# Mutations of a minibinder against the putative toxin YafQ

A tyrosine on a β-strand stands out in the mostly helical site examined here on YafQ, a putative toxin from Pasteurellaceae. The binder is a helical miniprotein of 74 residues. All structures and binding effects are computed, not measured.

Target sequence: MSEEKPLKVSYSKQFVRDLTDLAKRSPNVLIGSKYITAIHCLLNRLPLPENYQDHALVGEWKGYRDCHIQGDLVLIYQYVIQDEFDELKFSRLNIHSQTALK

Starting binder: NMIEELEEELEELLEELKEAKKNGASSKEIVKKIIELQELLIEYYKELKEEGKSEEEIEKAFSKYFKKFRKIFS

Folding the sequences together gives this model.
């Protein structure tokens, strides 16, 4: 576990749109313990609990990871190694986006 | 103390979000406030962990804010 480099957080445009959609359809997810626990683990570079099924994506999604928050909801994120800091990029938070997540 | 300050900030932000939603604020404005709320909750989580709270105790502390947030968007 590397705790030495600063971690900067960013949110993609698509993630922001996903948040808007969730706020309208299932707002309680966004401050629920399952989601907040996942965010906490990622920000502190702790392993996610096994039930999240966190795993690396491959091929053209290399560098991205997929974890399951609840039901069909998945969080797509990426750690990016930089010289002076690492970056945690939140890419998607969506209920089973068929074209983006397969 | 830091936890009390964060709790006050959480309450203020939830009230701001409630007013924004009630007044028909744009989707961008609502999302900006949701992101701010998430950042405060993450900081609150860190402070509770530093005080030695268990995951169960943290979930209990969060329940008040979860309930308020749900009502805003129900």
């Amino acid at each position: 576990m590397s705790e030495e480099k600063p971690l900067k957080v960013s949110y993609s445009k698509q993630f922001v749109r996903d948040l808007t959609d969730l706020a309208k359809r299932s707002p309680n997810v966004l401050i629920g313990s399952k989601y907040i626990t996942a965010i906490h683990c990622l920000l502190n570079r702790l392993p996610l609990p096994e039930n999240y099924q966190d795993h690396a994506l491959v091929g053209e999604w290399k560098g991205y990871r997929d974890c399951h928050i609840q039901g069909d909801l998945v969080l797509i994120y990426q750690y990016v190694i930089q010289d002076e800091f690492d970056e945690l990029k939140f890419s998607r938070l969506n209920i089973h986006s068929q074209t983006a997540l397969k | 103390n830091m936890i009390e300050e964060l709790e006050e900030e959480l309450e203020e932000l939830l009230e701001e979000l409630k007013e924004a939603k009630k007044n028909g604020a744009s989707s961008k404005e609502i999302v900006k406030k949701i992101i701010e709320l998430q950042e405060l909750l993450i900081e609150y989580y860190k402070e509770l962990k530093e005080e030695g709270k268990s995951e169960e105790e943290i979930e209990k502390a969060f329940s008040k804010y979860f309930k308020k947030f749900r009502k805003i968007f129900s």

The starting binder, which cannot be placed reliably on the target, is the first working design. Each mutant is made from the current working design and compared with it.

## 1. Val31→Gly

The predicted effect of Val31→Gly is beneficial. The binder now takes a defined position, with the backbone of Gly31, in helix 2, hydrogen-bonded to target Thr20. Removing the branched side chain probably lets the helix approach closely enough for this bond. The mutation is kept.

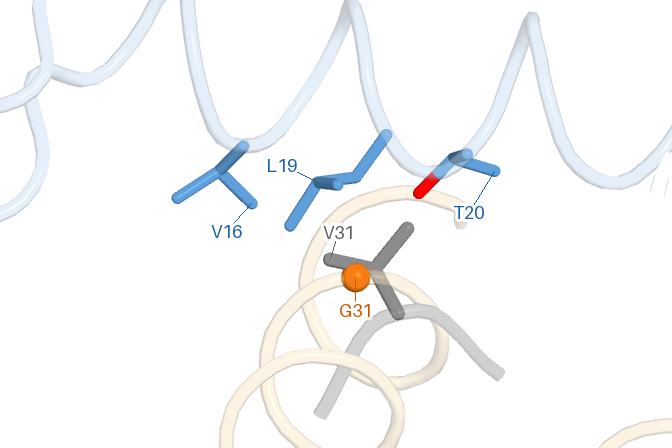
Val31→Gly with target Val16, Leu19 and Thr20, showing the old side chain in gray, the new residue in orange and the target residues in blue. The close-ups each come from a single predicted structure, whose polar contacts are dashed; the discussion ignores those that don't recur across predictions.

## 2. Lys28→Glu

Lys28→Glu gives a binder predicted to be tighter than the working design. Both side chains, in helix 2, only graze target Val16, and binder Leu41 loses contact with target Ile36, so the contacts do not explain the gain. A negative charge may better suit nearby target Lys13 and Arg17. Glu28 is carried forward.

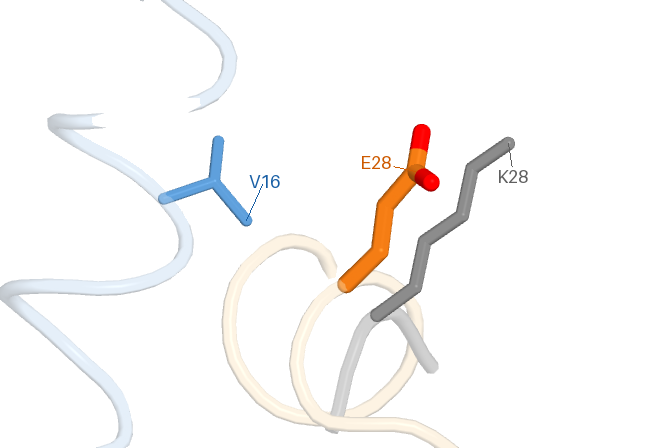
Lys28→Glu beside target Val16.

## 3. Ile30→Asn

The mutant carrying Ile30→Asn falls far short of the working design in modelled binding. Ile30, in helix 2, rests against target Thr20, which asparagine hardly reaches. The loss of nonpolar support beside the Gly31 hydrogen bond is a likely cause. Ile30 stays.

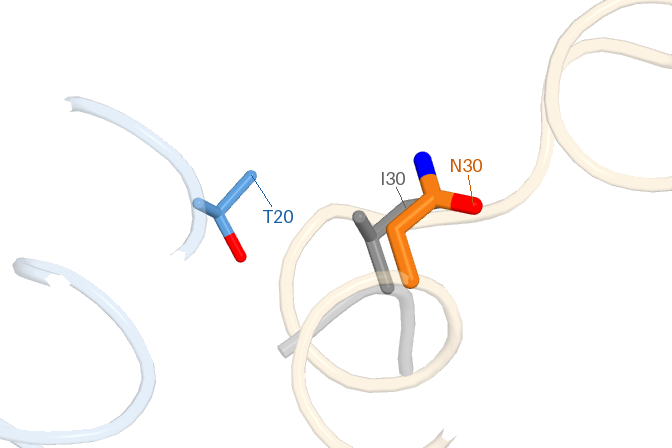
Ile30→Asn beside target Thr20.

## 4. Ile35→Met

Computed binding strength for Ile35→Met is far lower than for the working design. Ile35, in helix 2, lies against target Tyr11 and Leu19, whereas the mutant has no dependable placement. Methionine is also hydrophobic, which suggests that shape or rigidity matters here. The mutation is dropped.

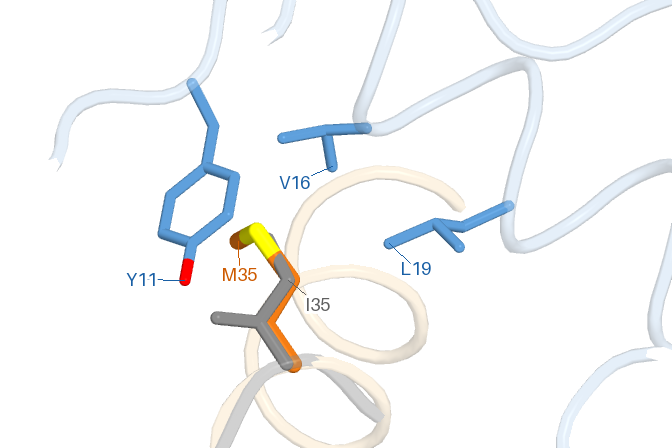
Ile35→Met with target Tyr11, Val16 and Leu19.

## 5. Gly31→Tyr

With Gly31→Tyr, predicted binding goes down sharply. The arrangement that bonds the Gly31 backbone to target Thr20 gives way to an uncertain one. As with the original valine, the side chain probably lacks room. Gly31 is retained.

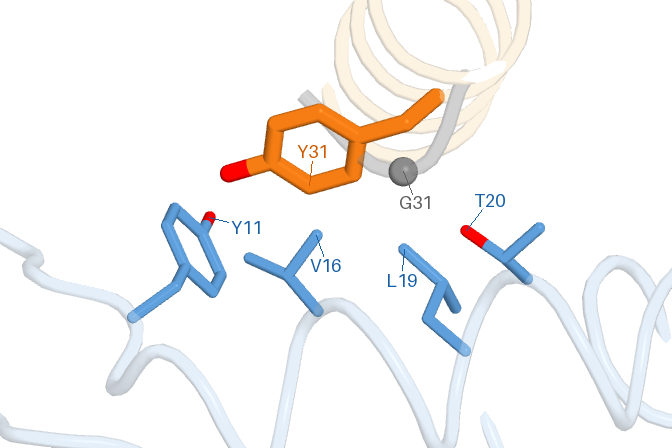
Gly31→Tyr with target Tyr11, Val16, Leu19 and Thr20.

## 6. Gly31→Trp

The computed effect of Gly31→Trp is strongly detrimental. The binder again loses its defined position against target Thr20, consistent with a bulky ring holding the two helices apart. The working design is unchanged.

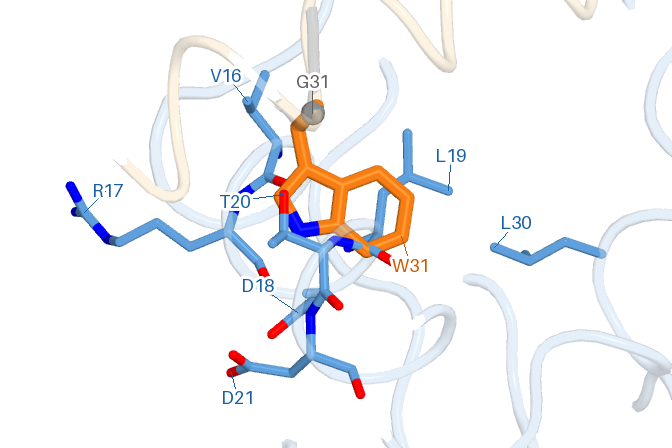
Gly31→Trp laid onto the earlier design's pose, with target residues including Val16, Leu19, Thr20 and Leu30.

## 7. Arg70→Thr and Phe73→Asp

Arg70→Thr with Phe73→Asp gives a binder expected to be far looser than the working design. In helix 3, Arg70 contacts target Asn28 and Ile31, while threonine only brushes target Pro27. Phe73 covers target Ala23, Lys24 and Pro27, of which aspartate keeps only Lys24.

Binder Gln38 and Leu41 gain some packing, but binder Ser27 loses its packing against target Thr20, and binder Lys46 its hydrogen bond to target Asn44. The shorter side chains probably cover this patch poorly, although their effects cannot be separated. Neither is kept.

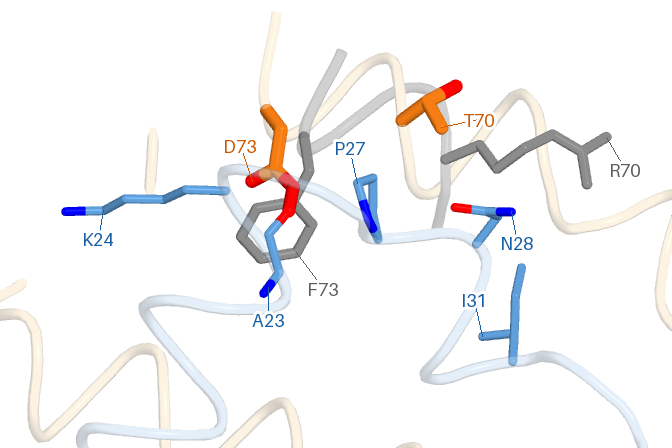
Arg70→Thr and Phe73→Asp with target Ala23, Lys24, Pro27, Asn28 and Ile31.

## 8. Ile35→Phe

The mutant carrying Ile35→Phe far outperforms the working design in predicted binding. Phenylalanine keeps the contacts with target Tyr11 and Leu19 and also reaches Val9, Phe15 and Phe90. Its rigid ring appears to fill this hydrophobic pocket between helix and strands, which smaller isoleucine and flexible methionine presumably cannot.

Elsewhere, binder Ser27 gains contact with target Arg17, and binder Glu28 with target Lys13 and Val16. Binder Glu39 loses a hydrogen bond to target Tyr11, and binder Phe73 leaves target Pro27. Phe35 joins the working design.

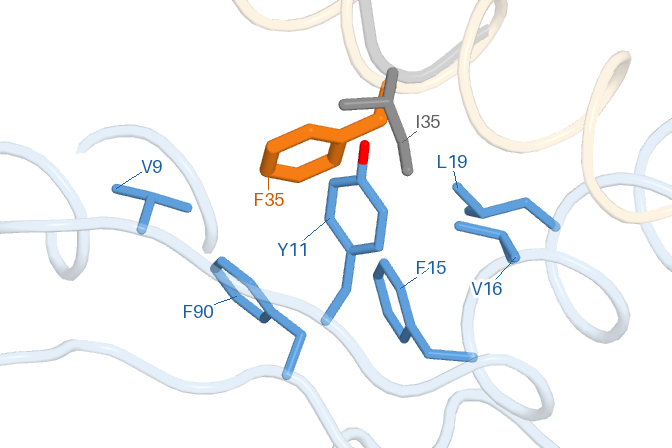
Ile35→Phe with target Val9, Tyr11, Phe15, Val16, Leu19 and Phe90.

## 9. Lys32→Tyr

Modelled binding strength for Lys32→Tyr is much lower than for the working design. Either side chain, in helix 2, contacts target Tyr11 and Val16, but binder Phe35 no longer reaches target Val9. The added ring may disturb the seating of Phe35, though so small a change hardly explains so large a loss. Tyrosine is rejected.

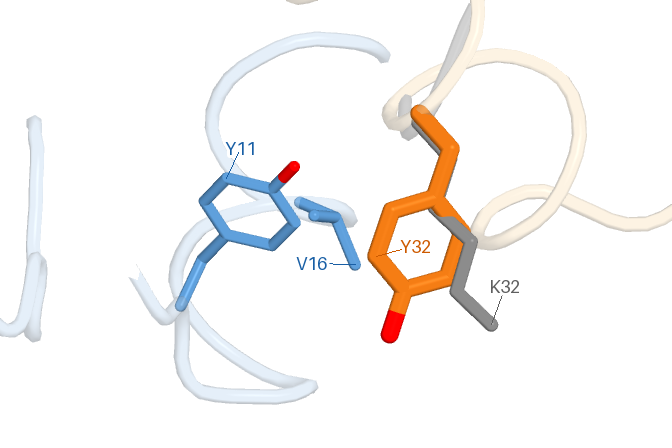
Lys32→Tyr beside target Tyr11 and Val16.

## 10. Gly31→Glu and Lys32→Phe

With Gly31→Glu and Lys32→Phe, computed binding drops steeply. The original residues meet target Thr20, Tyr11 and Val16, but the mutant cannot be positioned with confidence. Either mutation could be responsible, given the earlier results for bulk at position 31 and a ring at 32. Both are discarded.

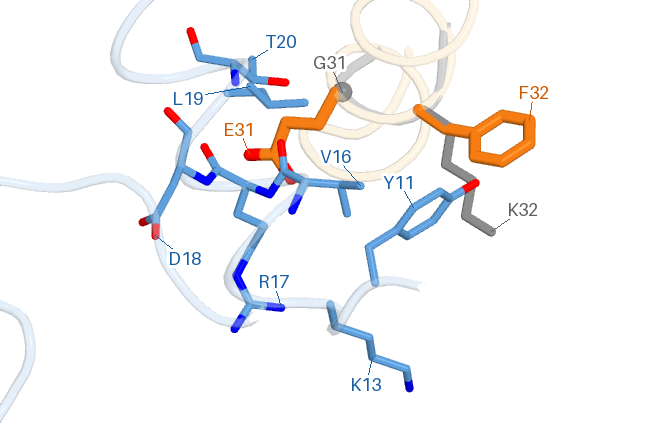
Gly31→Glu and Lys32→Phe laid onto the earlier design's pose, with target residues including Tyr11, Val16, Leu19 and Thr20.

## 11. Lys32→Glu and Ile42→Ala

The predicted effect of Lys32→Glu with Ile42→Ala is beneficial. Both helix 2 positions keep their target partners: Tyr11 and Val16 for Glu32, and Ile39 and His40 for Ala42. Binder Leu41 now meets target Ile31 and Ile36, and binder Tyr45 meets target His40, while binder Ser27 loses its packing against target Arg17 and Thr20.

Alanine may let this end of the helix settle closer, and glutamate may suit the positive charge around target Lys13. Neither can be credited alone, and both are carried forward.

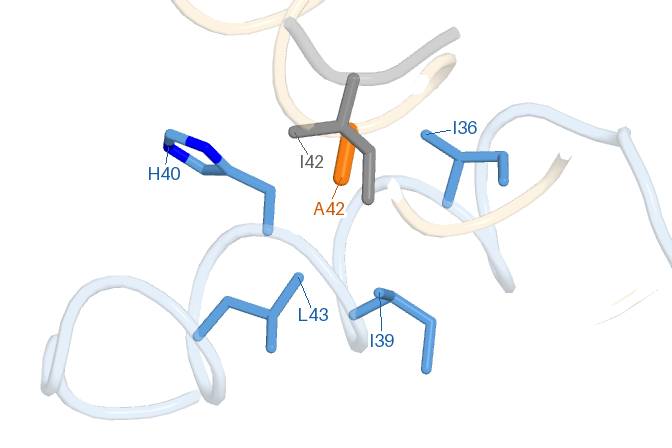
Ile42→Ala with target Ile36, Ile39, His40 and Leu43.

## 12. Glu12→Lys and Ser27→Lys

Glu12→Lys with Ser27→Lys gives a binder predicted to be about as tight as the working design. Position 12, in helix 1, has no lasting target contact in either form. Lys27, in helix 2, keeps the backbone hydrogen bond to target Thr20, adds packing against Arg17, Thr20 and Asp21, and forms a salt bridge with Asp21. Binder Glu28 loses contact with target Lys13. Exposed salt bridges compete with water, which may explain the lack of gain. Neither mutation is adopted.

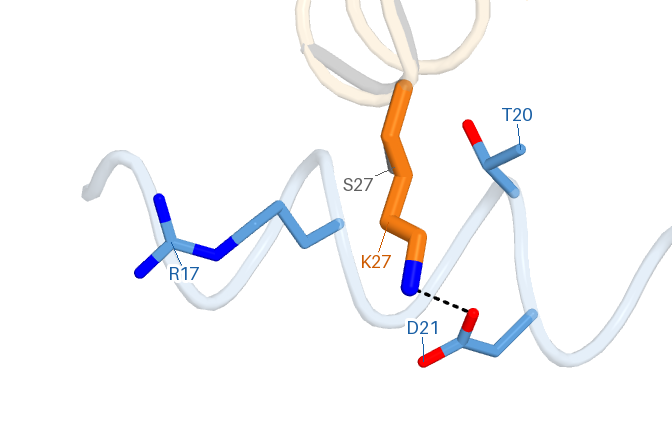
Ser27→Lys with target Arg17, Thr20 and Asp21.

## 13. Gly31→Ala and Arg70→Leu

The mutant carrying Gly31→Ala and Arg70→Leu underperforms the working design in modelled binding. Alanine touches target Val16 and Leu19, but binder positions 27 and 31 both lose their backbone hydrogen bonds to target Thr20, and binder Glu28 loses its packing against target Lys13 and Arg17. Leu70 meets target Pro27 and Asn28, as arginine does.

New contacts from binder Ile34 to target Leu30 and from binder Phe73 to target Pro27 do not compensate. Even a methyl group may displace helix 2, although Leu70 could contribute. Both mutations are dropped.

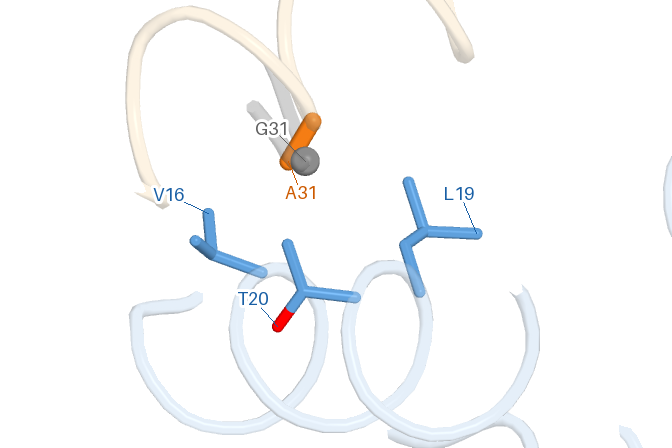
Gly31→Ala with target Val16, Leu19 and Thr20.

## 14. Gln38→Trp and Arg70→Leu

Expected binding strength for Gln38→Trp with Arg70→Leu is lower than for the working design. Gln38, in helix 2, hydrogen-bonds to target Tyr35 and the Leu30 backbone, and lies against Tyr35 and Ile36. Tryptophan keeps the backbone bond and contacts target Leu30, Ile31 and Tyr35, but gives up the Tyr35 bond.

Leu70 adds target Ile31, and binder Ser27 and Phe73 also gain contacts. However, binder Leu41 parts from target Ile31 and Ile36, and binder Ala42 from target Ile39. The indole may wedge the helix away, but Leu70, shared with the preceding mutant, could also be the cause. Neither is kept.

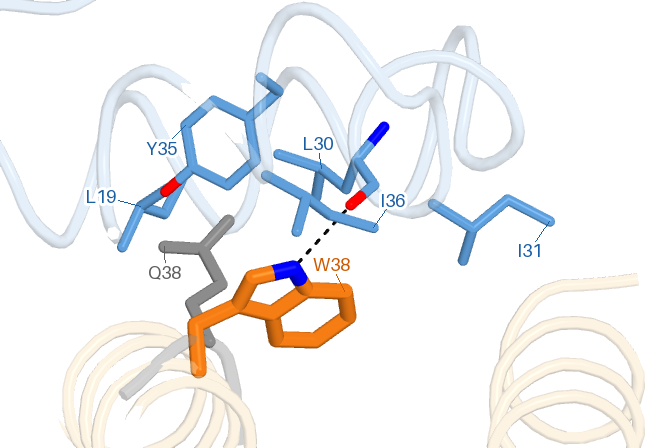
Gln38→Trp with target Leu19, Leu30, Ile31, Tyr35 and Ile36.

## 15. Tyr45→Phe

With Tyr45→Phe, predicted binding stays about level. Either ring, in helix 2, rests against target His40, suggesting that the hydroxyl contributes little. Tyr45 remains.

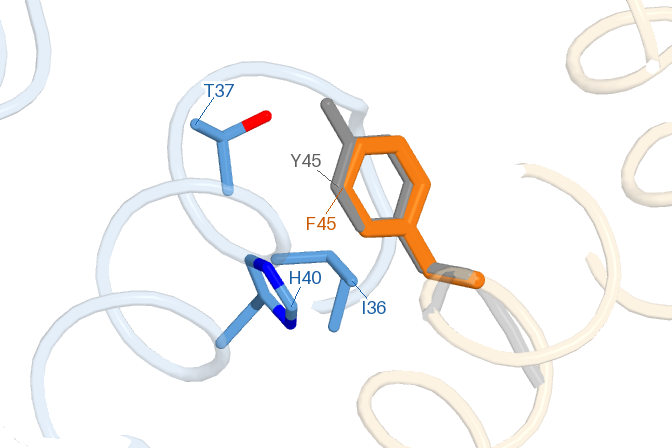
Tyr45→Phe with target Ile36, Thr37 and His40.

## 16. Gln38→Ser

The computed effect of Gln38→Ser is essentially neutral. Serine keeps the hydrogen bond and packing with target Tyr35 but lets go of target Leu30 and Ile36. Binder Glu39 gains contact with target Leu43, while binder Leu41 loses target Ile31. The bond to the Leu30 backbone therefore seems dispensable. Gln38 stays.

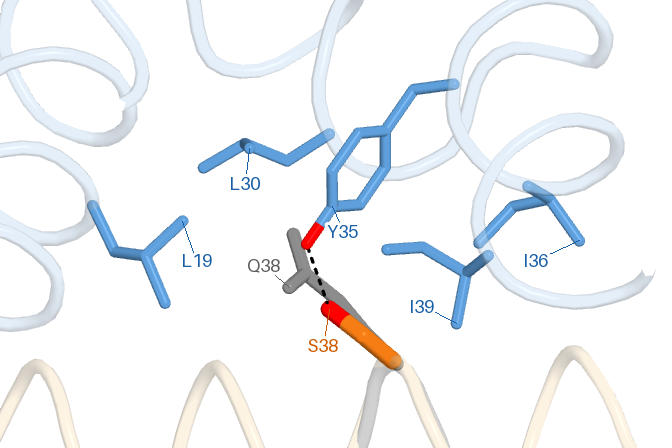
Gln38→Ser with target Leu19, Leu30, Tyr35, Ile36 and Ile39.

## Final design

The best design is mutant 11, which carries Lys28→Glu, Val31→Gly, Lys32→Glu, Ile35→Phe and Ile42→Ala. It is predicted to bind far better than the starting binder, and its interface is modelled with confidence.

Final binder: NMIEELEEELEELLEELKEAKKNGASSEEIGEKIFELQELLAEYYKELKEEGKSEEEIEKAFSKYFKKFRKIFS

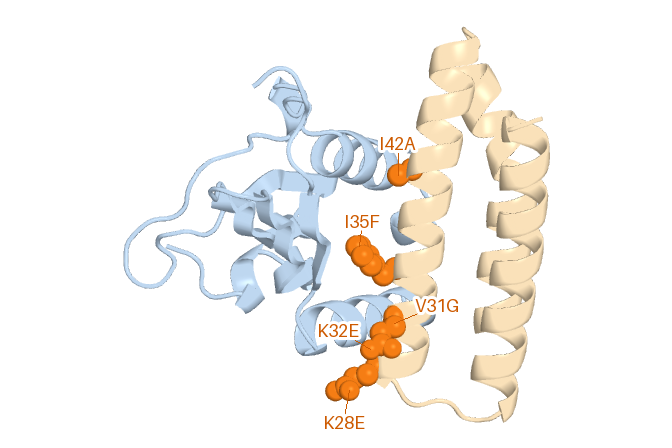
The final complex, with the target in pale blue, the binder in pale orange and the side chains that differ from the start as orange spheres.

## What YafQ wants from a binder

The predictions favor an interface carried mainly by binder helix 2. Phenylalanine at position 35 occupies the pocket lined by target Val9, Tyr11, Phe15, Leu19 and Phe90. Glycine at binder position 31, with nonpolar isoleucine at 30, appears to allow a close fit against target Thr20. Glutamate is preferred to lysine at binder position 28, where it forms a salt bridge with target Arg17 in the final model. Binder Glu32 and Ala42 are favored as a pair.

Other binder positions are more tolerant. Position 38 accepts glutamine or serine, both of which hydrogen-bond to target Tyr35, and position 45 accepts tyrosine or phenylalanine. In helix 3, binder Phe62, Phe66, Phe69, Arg70 and Phe73 cover the target surface from Ala23 to Ile36.

The predictions argue against bulk at binder position 31, possibly even alanine, and against asparagine at 30, methionine at 35 and an aromatic ring at 32. Tryptophan at 38 and the replacements of Arg70 and Phe73 also look unfavorable, although that evidence comes only from double mutants.